# Mutating an antibody Fv against a PemK/MazF family toxin

The starting design was an antibody Fv modelled against a type II toxin-antitoxin system PemK/MazF family toxin from Synechococcales.

Target sequence: MAERGRLYLWPRNRSLGDSKARPVLVIAPDVATRHSRRWVVLPLSTEQRLGSNPLAYMLEPSPSNGLRQTSFVMTWLPTAVHADQLQGPLGRLAAGELKAITAAVIQSLDLHCQEPWQPNGDQR

Starting design: VH: EVQLVQSGAEVKKPGSSVKVSCKASGYTFTEHFIHWVRQAPGQGLEWIGEIFPAAGITNYNQKFKDRATLTVDKSTSTAYMELSSLRSEDTAVYYCARLYIDEGPYPALDIWGQGTLVTVSS VL: DIQMTQSPSSVSASVGDRVTITCKASQGIKKYLAWYQQKPGKSPKLLIYATGNLGSGVPSRFSDSGSGTDFTLTISSLQPEDFATYFCQQLYRWPLTFGGGTKVEIK

In silico complex, binder last:
Amino acid sequence: MAERGRLYLWPRNRSLGDSKARPVLVIAPDVATRHSRRWVVLPLSTEQRLGSNPLAYMLEPSPSNGLRQTSFVMTWLPTAVHADQLQGPLGRLAAGELKAITAAVIQSLDLHCQEPWQPNGDQR
Amino acid sequence: EVQLVQSGAEVKKPGSSVKVSCKASGYTFTEHFIHWVRQAPGQGLEWIGEIFPAAGITNYNQKFKDRATLTVDKSTSTAYMELSSLRSEDTAVYYCARLYIDEGPYPALDIWGQGTLVTVSS
Amino acid sequence: DIQMTQSPSSVSASVGDRVTITCKASQGIKKYLAWYQQKPGKSPKLLIYATGNLGSGVPSRFSDSGSGTDFTLTISSLQPEDFATYFCQQLYRWPLTFGGGTKVEIK
Repeated sequence: MAERGRLYLWPRNRSLGDSKARPVLVIAPDVATRHSRRWVVLPLSTEQRLGSNPLAYMLEPSPSNGLRQTSFVMTWLPTAVHADQLQGPLGRLAAGELKAITAAVIQSLDLHCQEPWQPNGDQR
Repeated sequence: EVQLVQSGAEVKKPGSSVKVSCKASGYTFTEHFIHWVRQAPGQGLEWIGEIFPAAGITNYNQKFKDRATLTVDKSTSTAYMELSSLRSEDTAVYYCARLYIDEGPYPALDIWGQGTLVTVSS
Repeated sequence: DIQMTQSPSSVSASVGDRVTITCKASQGIKKYLAWYQQKPGKSPKLLIYATGNLGSGVPSRFSDSGSGTDFTLTISSLQPEDFATYFCQQLYRWPLTFGGGTKVEIK
């Protein structure tokens, strides 16, 4: 069962100074989630000002995603969490939504760089 | 086997409260929302609300917001629905149901309790 | 709120007949719709959801179609155990709402 694309509730987010539980989106691939209890997630926020941020992906609440309010995926804040702290799942995103969010993460982190990289030397 | 087993029928007077239980078995209780739905005699189905068992977070139909209270006891895998200030029009069968979400993701209420008749009469 | 209008309210049919039940949403709900069967004195049972996804143990004579606002449930050859009331439900937006039901009766 793929964890990537699932939404969970993260109840203790001291690193954001927030005492409230916060939904998070799992973006870690299956190979990572099967072999590690530390998962990379994207936090969600209900702050309405994020509607004008092109890197904040808006989600309408629905039974499919388990959200109660219009929420924004903060694609510039990939965060490592301990999976045992997560409550849920709340739901899951559709493949098209996950694809769009992935594109926004690439943009947020400037991962379009095409500089050559040669691990283990130039043996190819 | 996945099951939801509800408490037995209740007869109540107007103005009182009722608390219906719904015990889950055969699956991980904290991984699925529990929904509550009622059906008055000879009538259709009406959604009351839902609860997320892992955190006790609820979402109510506005019609019931001031009178309905959904809770869970994770240690017994049991959900509860309490309805206060009962009126004769609250006479109905009350169901709990499990929310299932497939890979699409498409949701449905895939497993239902057997129902609890609540009769409100003076 | 999304209102679900179900028709007909009842249908009289014979074993072997093809029965079609419709459900119309007051606004677009994509494929976020489920169909339930309820026999007298019993709880609802999931039949089919999201156009083409059969519930557990549901015979292949049940099918559905639709997306957006107009949905149908079809029973291709009515069997004696299919005499029941059928409900649609939208699961697209809050609050969740049901159709008024269609009672399928013996002619």

None of these antibodies was made or assayed, so all structures and binding effects are predictions. Numbering runs sequentially along each chain rather than following an antibody scheme. Binder residues are marked VH or VL.

The Fv lay mainly across two stretches of the toxin. Along the target loop from Glu60 to Arg68, VL Trp94 rested on Ser62 and Pro63, VH Pro107 on Pro63, VH Ile101 on Ser64 and VH Ile57 on Arg68. On the second stretch, VH Phe52 covered target Gln87 through Leu90 and nearby Leu9, while VH Ala54 met Gln87 and VH Glu31 met Pro89. VH Phe33 spanned both, touching target Gly66 and Leu90. In CDR-H3, VH Pro105 lay against target Ser64 and Arg92 through Ala94, and VH Glu103 reached Met1.

## 1. VH Ala54 and VL Trp94

With tyrosine in place of VH Ala54 and leucine in place of VL Trp94, the variant was expected to be a much weaker binder than the start. The alanine had sat against target Gln87, and the tryptophan against Ser62 and Pro63. No reliable bound structure emerged, so crowding by tyrosine and loss of the aromatic ring both remained possible causes. Neither mutation was kept.

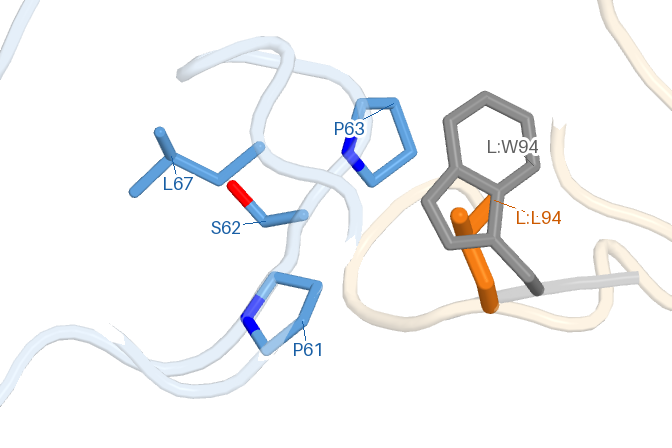
Leucine (orange) in place of VL Trp94 (gray), with target Pro61, Ser62, Pro63 and Leu67 in blue. The close-ups each come from a single predicted structure, whose polar contacts are dashed; some don't hold up in repeat predictions, and the text doesn't count them.

## 2. VL Arg93

Asparagine in place of VL Arg93 was expected to give a far weaker binder and was dropped. This CDR-L3 arginine had only grazed target Glu60 through Pro63, yet the variant could not be placed with confidence. Such light contacts did not explain the loss, although attraction to the negative Glu60 may have mattered.

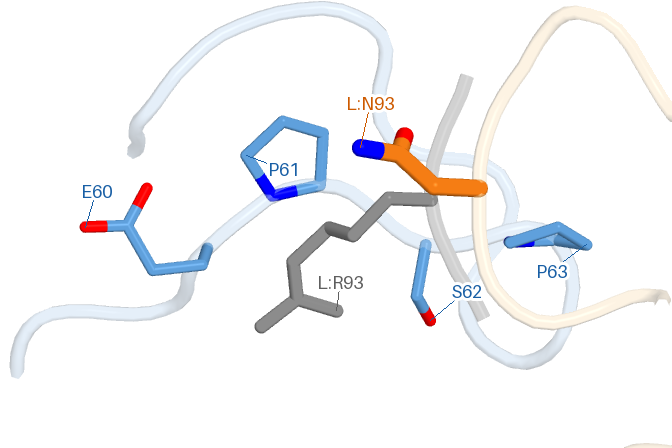
Asparagine in place of VL Arg93, beside target Glu60 through Pro63.

## 3. VH Leu99 and VH Pro105

Isoleucine in place of VH Leu99 and glycine in place of VH Pro105 together gave a predicted stronger binder. Position 99 brushed target Pro63 with either side chain. Glycine kept the backbone hydrogen bond to target Ser64 but gave up proline's packing there and on Arg92, Leu93 and Ala94. Elsewhere, VH Tyr100 reached target Met1, and VL Leu96 took over from VH Pro107 against Pro63.

A more flexible CDR-H3 may have settled better, but neither mutation was tried alone. The pair went forward as the working design.

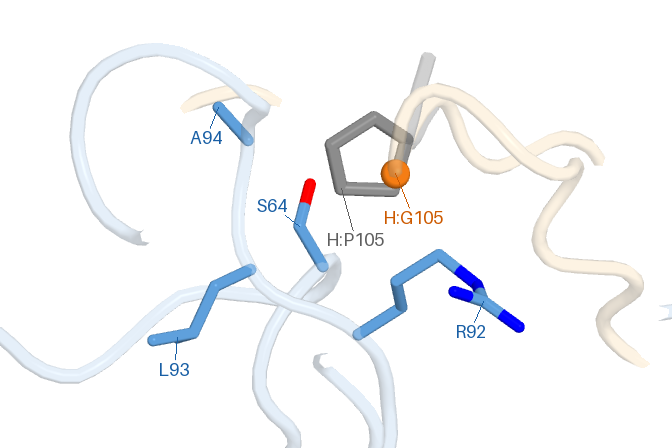
Glycine in place of VH Pro105, with target Ser64, Arg92, Leu93 and Ala94.

## 4. VL Leu96

The variant with valine in place of VL Leu96 was expected to be a stronger binder and became the working design. The shorter side chain still rested on target Pro63. VH Pro107 returned to that proline, VH Asn59 met target Arg68, and VL Trp94 gained a hydrogen bond to the backbone of target Leu67. Trimming one carbon may have let the toxin loop seat more closely while keeping its surroundings nonpolar.

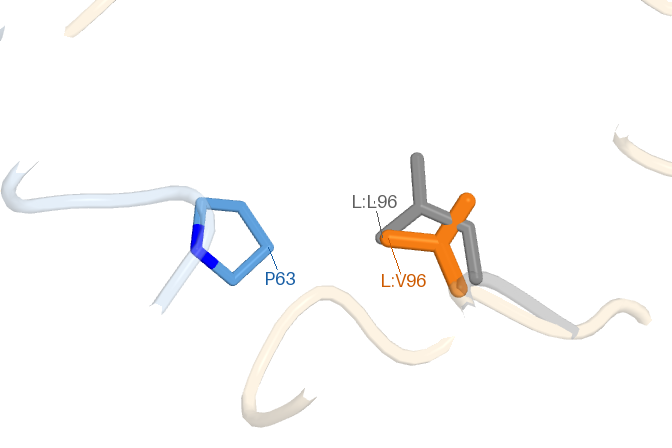
Valine in place of VL Leu96, next to target Pro63.

## 5. VH Glu31 and VH Phe33

Aspartate in place of VH Glu31, with tyrosine in place of VH Phe33, was expected to yield a weaker binder than the working design. Both CDR-H1 positions kept their target partners, Pro89 for aspartate and Gly66 and Leu90 for tyrosine, which also hydrogen-bonded to the Gly66 backbone. That bond may not have repaid the cost of stripping water from the hydroxyl, or the shorter acid may have been responsible. Both were set aside.

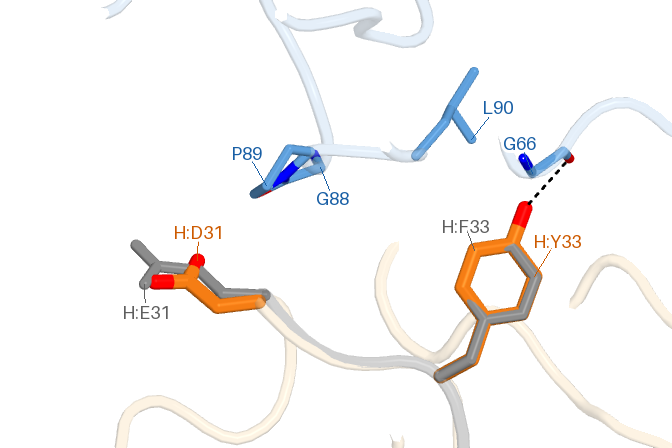
Tyrosine in place of VH Phe33 and aspartate in place of VH Glu31, with target Gly66, Pro89 and Leu90.

## 6. VH Ile57 and VL Leu91

Tryptophan in place of VH Ile57 and asparagine in place of VL Leu91 made a predicted weaker binder, leaving the working design unchanged. Tryptophan stayed on target Arg68 and spread onto Leu9, Pro23 and Leu90. However, VH Thr58 lost its backbone hydrogen bond to Arg68, VH Asn59 left that residue, and VL Trp94 lost its bond to target Leu67. The large ring may have displaced its neighbours. Asparagine remained against target Pro63, where a polar amide was plausibly a poorer match than leucine.

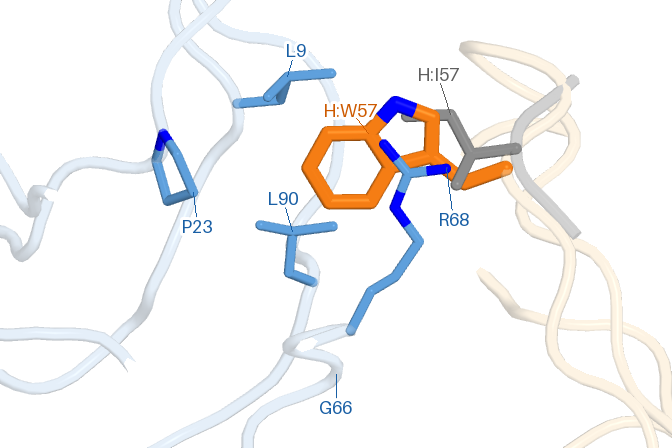
Tryptophan in place of VH Ile57, among target Leu9, Pro23, Arg68 and Leu90.

## 7. VH Phe52 and VH Gly105

This variant carried tyrosine in place of VH Phe52 and proline back in place of VH Gly105, and was expected to be a much weaker binder. The phenylalanine had covered target Leu9, Gly88 and Leu90, while the glycine had skimmed Ser64, Arg92 and Leu93. With no dependable model of the complex, a hydroxyl on a nonpolar patch and a stiffened loop were only candidate explanations. The pair was discarded.

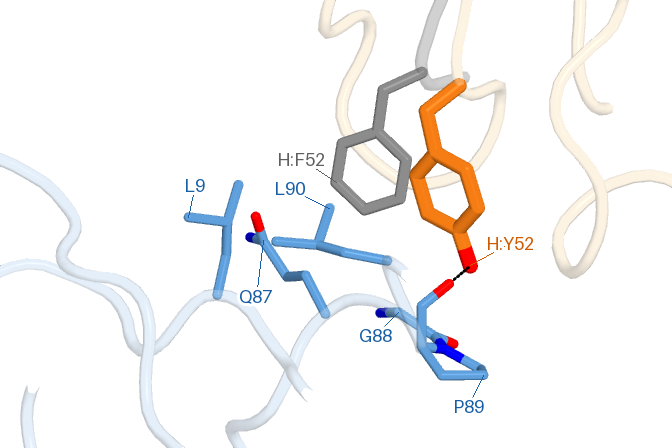
Tyrosine in place of VH Phe52, with target Leu9 and Gln87 through Leu90.

## 8. VH Glu31 and VH Ile57

For asparagine in place of VH Glu31 and glutamate in place of VH Ile57, the prediction was a weaker binder, and neither was retained. Asparagine still met target Pro89. Glutamate lay along target Arg68 as isoleucine had, and added a salt bridge. Charge pairs compete with water, so this one may have been worth less than a hydrocarbon contact, though the change at VH position 31 could also have contributed.

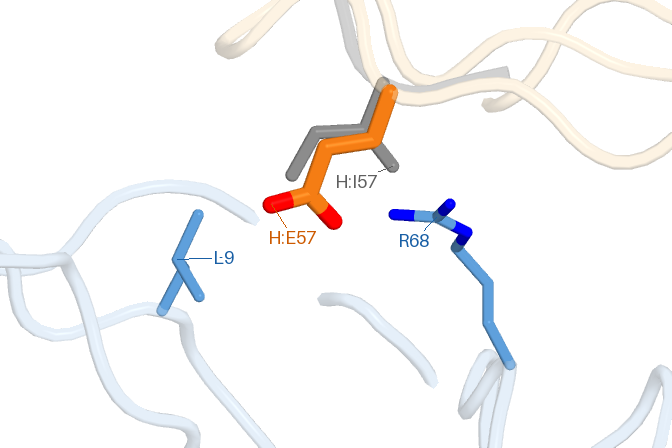
Glutamate in place of VH Ile57, near target Leu9 and Arg68.

## 9. VH Glu31 and VH Asn59

Leucine in place of VH Glu31 and glutamine in place of VH Asn59 were expected to produce a far weaker binder. The original residues had touched target Pro89 and Arg68, respectively. The variant's placement was too uncertain to show which mutation did the damage, and the working design stood.

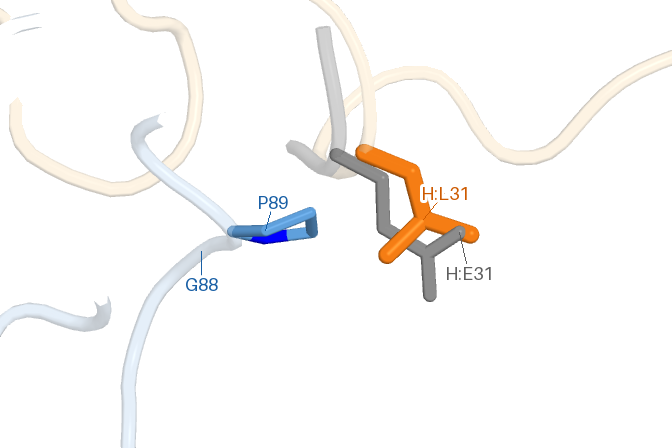
Leucine in place of VH Glu31, beside target Gly88 and Pro89.

## 10. VL Leu91

With histidine in place of VL Leu91, a much weaker binder was expected, and leucine stayed. Histidine still touched target Pro63, but VH Phe33 lost its contact with target Gly66. The rigid, polar ring may have shifted the toxin loop. Together with the earlier asparagine variant, this suggested that the position preferred an aliphatic side chain.

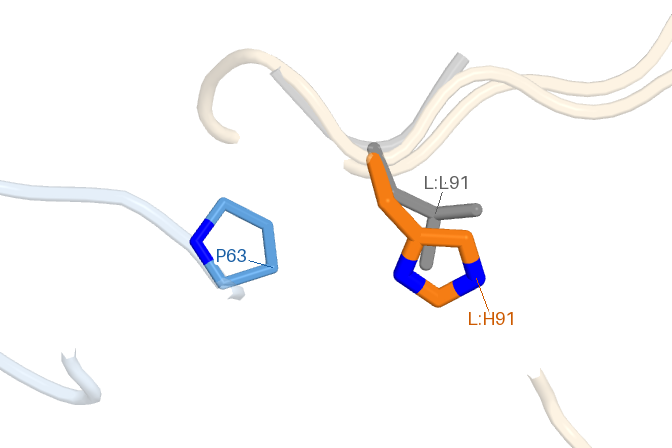
Histidine in place of VL Leu91, next to target Pro63.

## 11. VL Arg93

Alanine in place of VL Arg93 gave a predicted weaker binder and was not adopted. In the working design, the arginine lay against target Glu60 and formed a salt bridge with it, whereas alanine merely brushed Pro63. Loss of the positive charge offered one explanation for both this result and that of asparagine here.

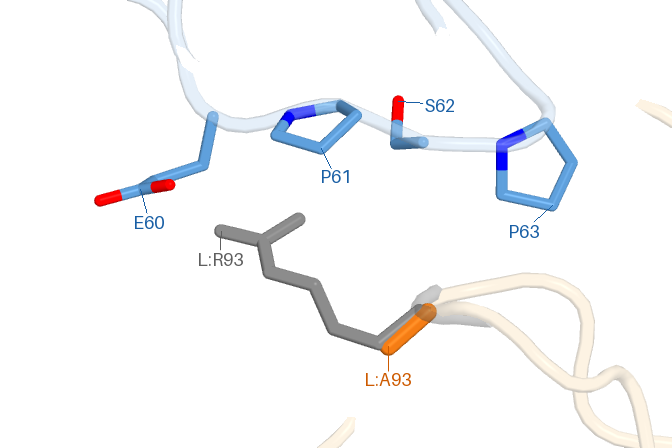
Alanine in place of VL Arg93, with target Glu60 through Pro63.

## 12. VH Phe52 and VH Thr58

The variant combining arginine in place of VH Phe52 with valine in place of VH Thr58 was expected to be a far weaker binder and was dropped. Arginine hydrogen-bonded to the backbones of target Pro63 and Leu90 and touched Gly66 and Leu90, but left Leu9 and Gly88. Valine preserved the backbone bond to target Arg68.

The wider interface shifted too. VH Glu31 gained a salt bridge to target Arg6, VH Phe33 moved from Gly66 to Pro89 and Gly91, VH Asn59 lost Arg68, and VH Pro107 lost Pro63. The new polar bonds probably could not replace the aromatic packing, although valine's share was unknown.

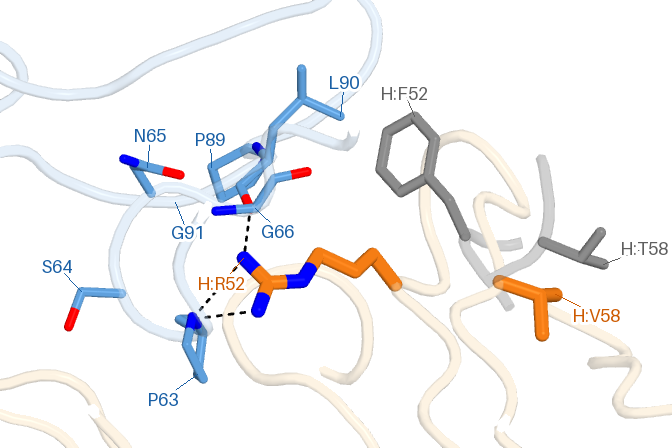
Arginine in place of VH Phe52 and valine in place of VH Thr58, with target Pro63 through Gly66 and Pro89 through Gly91.

## 13. VH Leu109 and VL Trp94

With phenylalanine in place of both VH Leu109 and VL Trp94, the Fv was expected to be a stronger binder, and it became the working design. VL Phe94 kept the packing along target Pro61, Ser62 and Pro63 without tryptophan's hydrogen bond to Leu67, suggesting that the ring mattered more than the bond. VH Ile99 closed onto target Pro63 as VH Pro107 and VL Val96 eased away. Neither residue at VH position 109 touched the toxin consistently, so any contribution from there was presumably indirect.

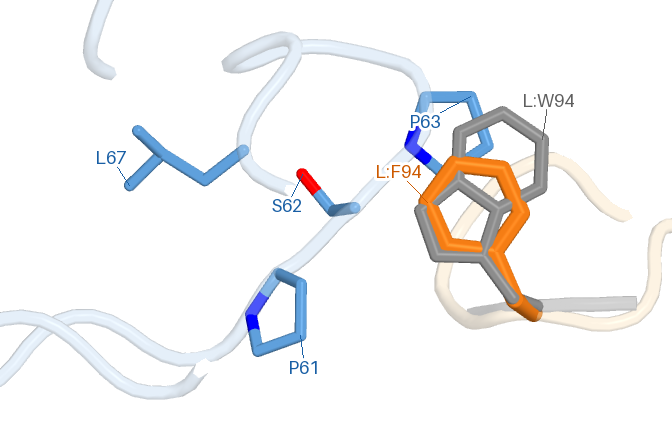
Phenylalanine in place of VL Trp94, beside target Pro61, Ser62, Pro63 and Leu67.

## 14. VH Ile101

Valine in place of VH Ile101 was expected to give a comparable binder, so isoleucine remained. Packing against target Ser64 gave way to glancing contacts with Met1, Pro63, Ser64 and Arg92. The extra carbon apparently contributed little.

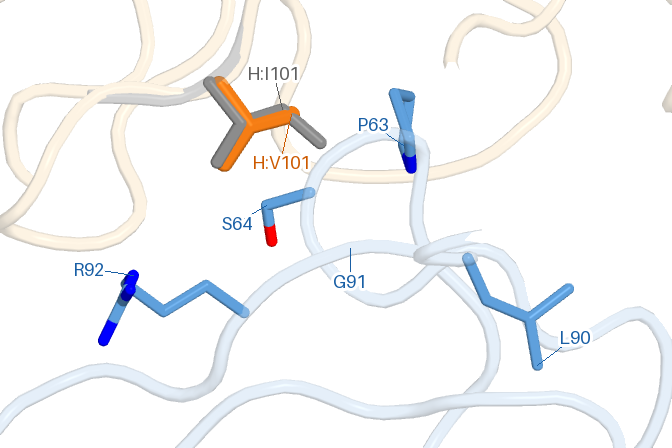
Valine in place of VH Ile101, near target Pro63, Ser64 and Arg92.

## 15. VH Phe33 and VL Arg93

Proline in place of VH Phe33 and glutamate in place of VL Arg93 led to a much weaker predicted binder, and neither was kept. Proline lost target Gly66 and scarcely reached Leu90. Glutamate lost arginine's contact with target Glu60, plausibly through repulsion, and only grazed Pro61 and Pro63. VH Phe52 slid off target Leu9, Gln87 and Gly88 onto Gly66, while VL Val96 regained Pro63. The missing ring and the reversed charge could each have contributed.

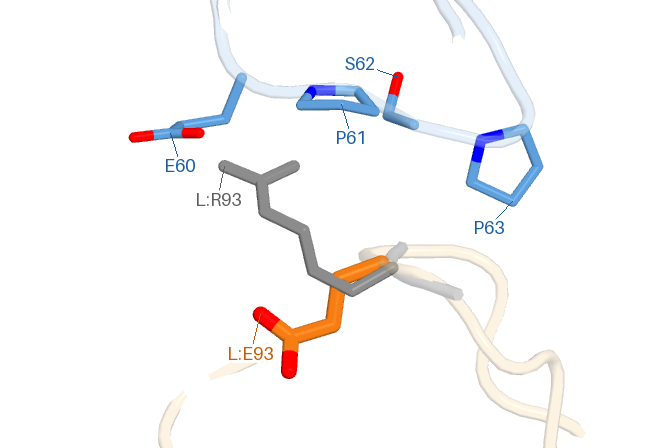
Glutamate in place of VL Arg93, with target Glu60 through Pro63.

## The resulting design

Variant 13 was the best overall and was expected to be a much stronger binder than the start. It carried VH Ile99, Gly105 and Phe109 with VL Phe94 and Val96.

Final design: VH: EVQLVQSGAEVKKPGSSVKVSCKASGYTFTEHFIHWVRQAPGQGLEWIGEIFPAAGITNYNQKFKDRATLTVDKSTSTAYMELSSLRSEDTAVYYCARIYIDEGGYPAFDIWGQGTLVTVSS VL: DIQMTQSPSSVSASVGDRVTITCKASQGIKKYLAWYQQKPGKSPKLLIYATGNLGSGVPSRFSDSGSGTDFTLTISSLQPEDFATYFCQQLYRFPVTFGGGTKVEIK

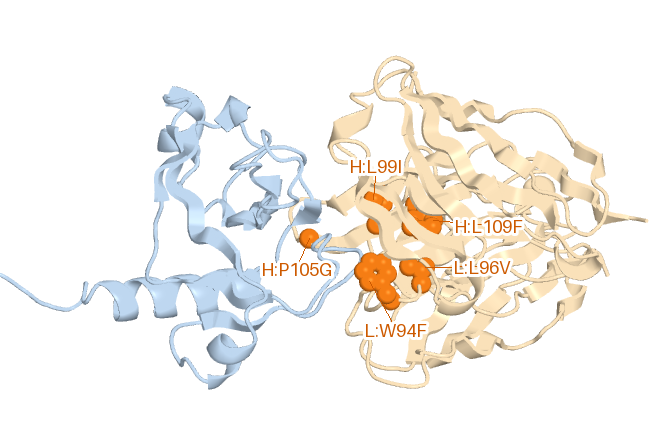
The final complex, with the target pale blue, the binder pale orange and side chains that differ from the start as orange spheres.

## What the predictions favored

Around target Pro63, the predictions favored nonpolar partners: leucine at VL 91, an aromatic ring at VL 94 and the compact valine at VL 96. Beside them, they favored a positive arginine at VL 93, facing target Glu60. Over target Leu90, the best design kept phenylalanines at VH 33 and 52, with VH Glu31 at Pro89 and VH Ile57, Thr58 and Asn59 at Arg68, though these positions were only ever mutated in pairs. In CDR-H3, VH Ile99, Gly105 and Phe109 were likewise favored only in combinations, and VH 101 tolerated valine.

The changes to avoid were a polar residue at VL 91, loss of the charge at VL 93 and, less certainly, replacement of VH Phe33 or Phe52. An added hydrogen bond, salt bridge or larger side chain was no guarantee of stronger predicted binding, and preserving the nonpolar fit around target Pro63 and Leu90 appeared to matter more.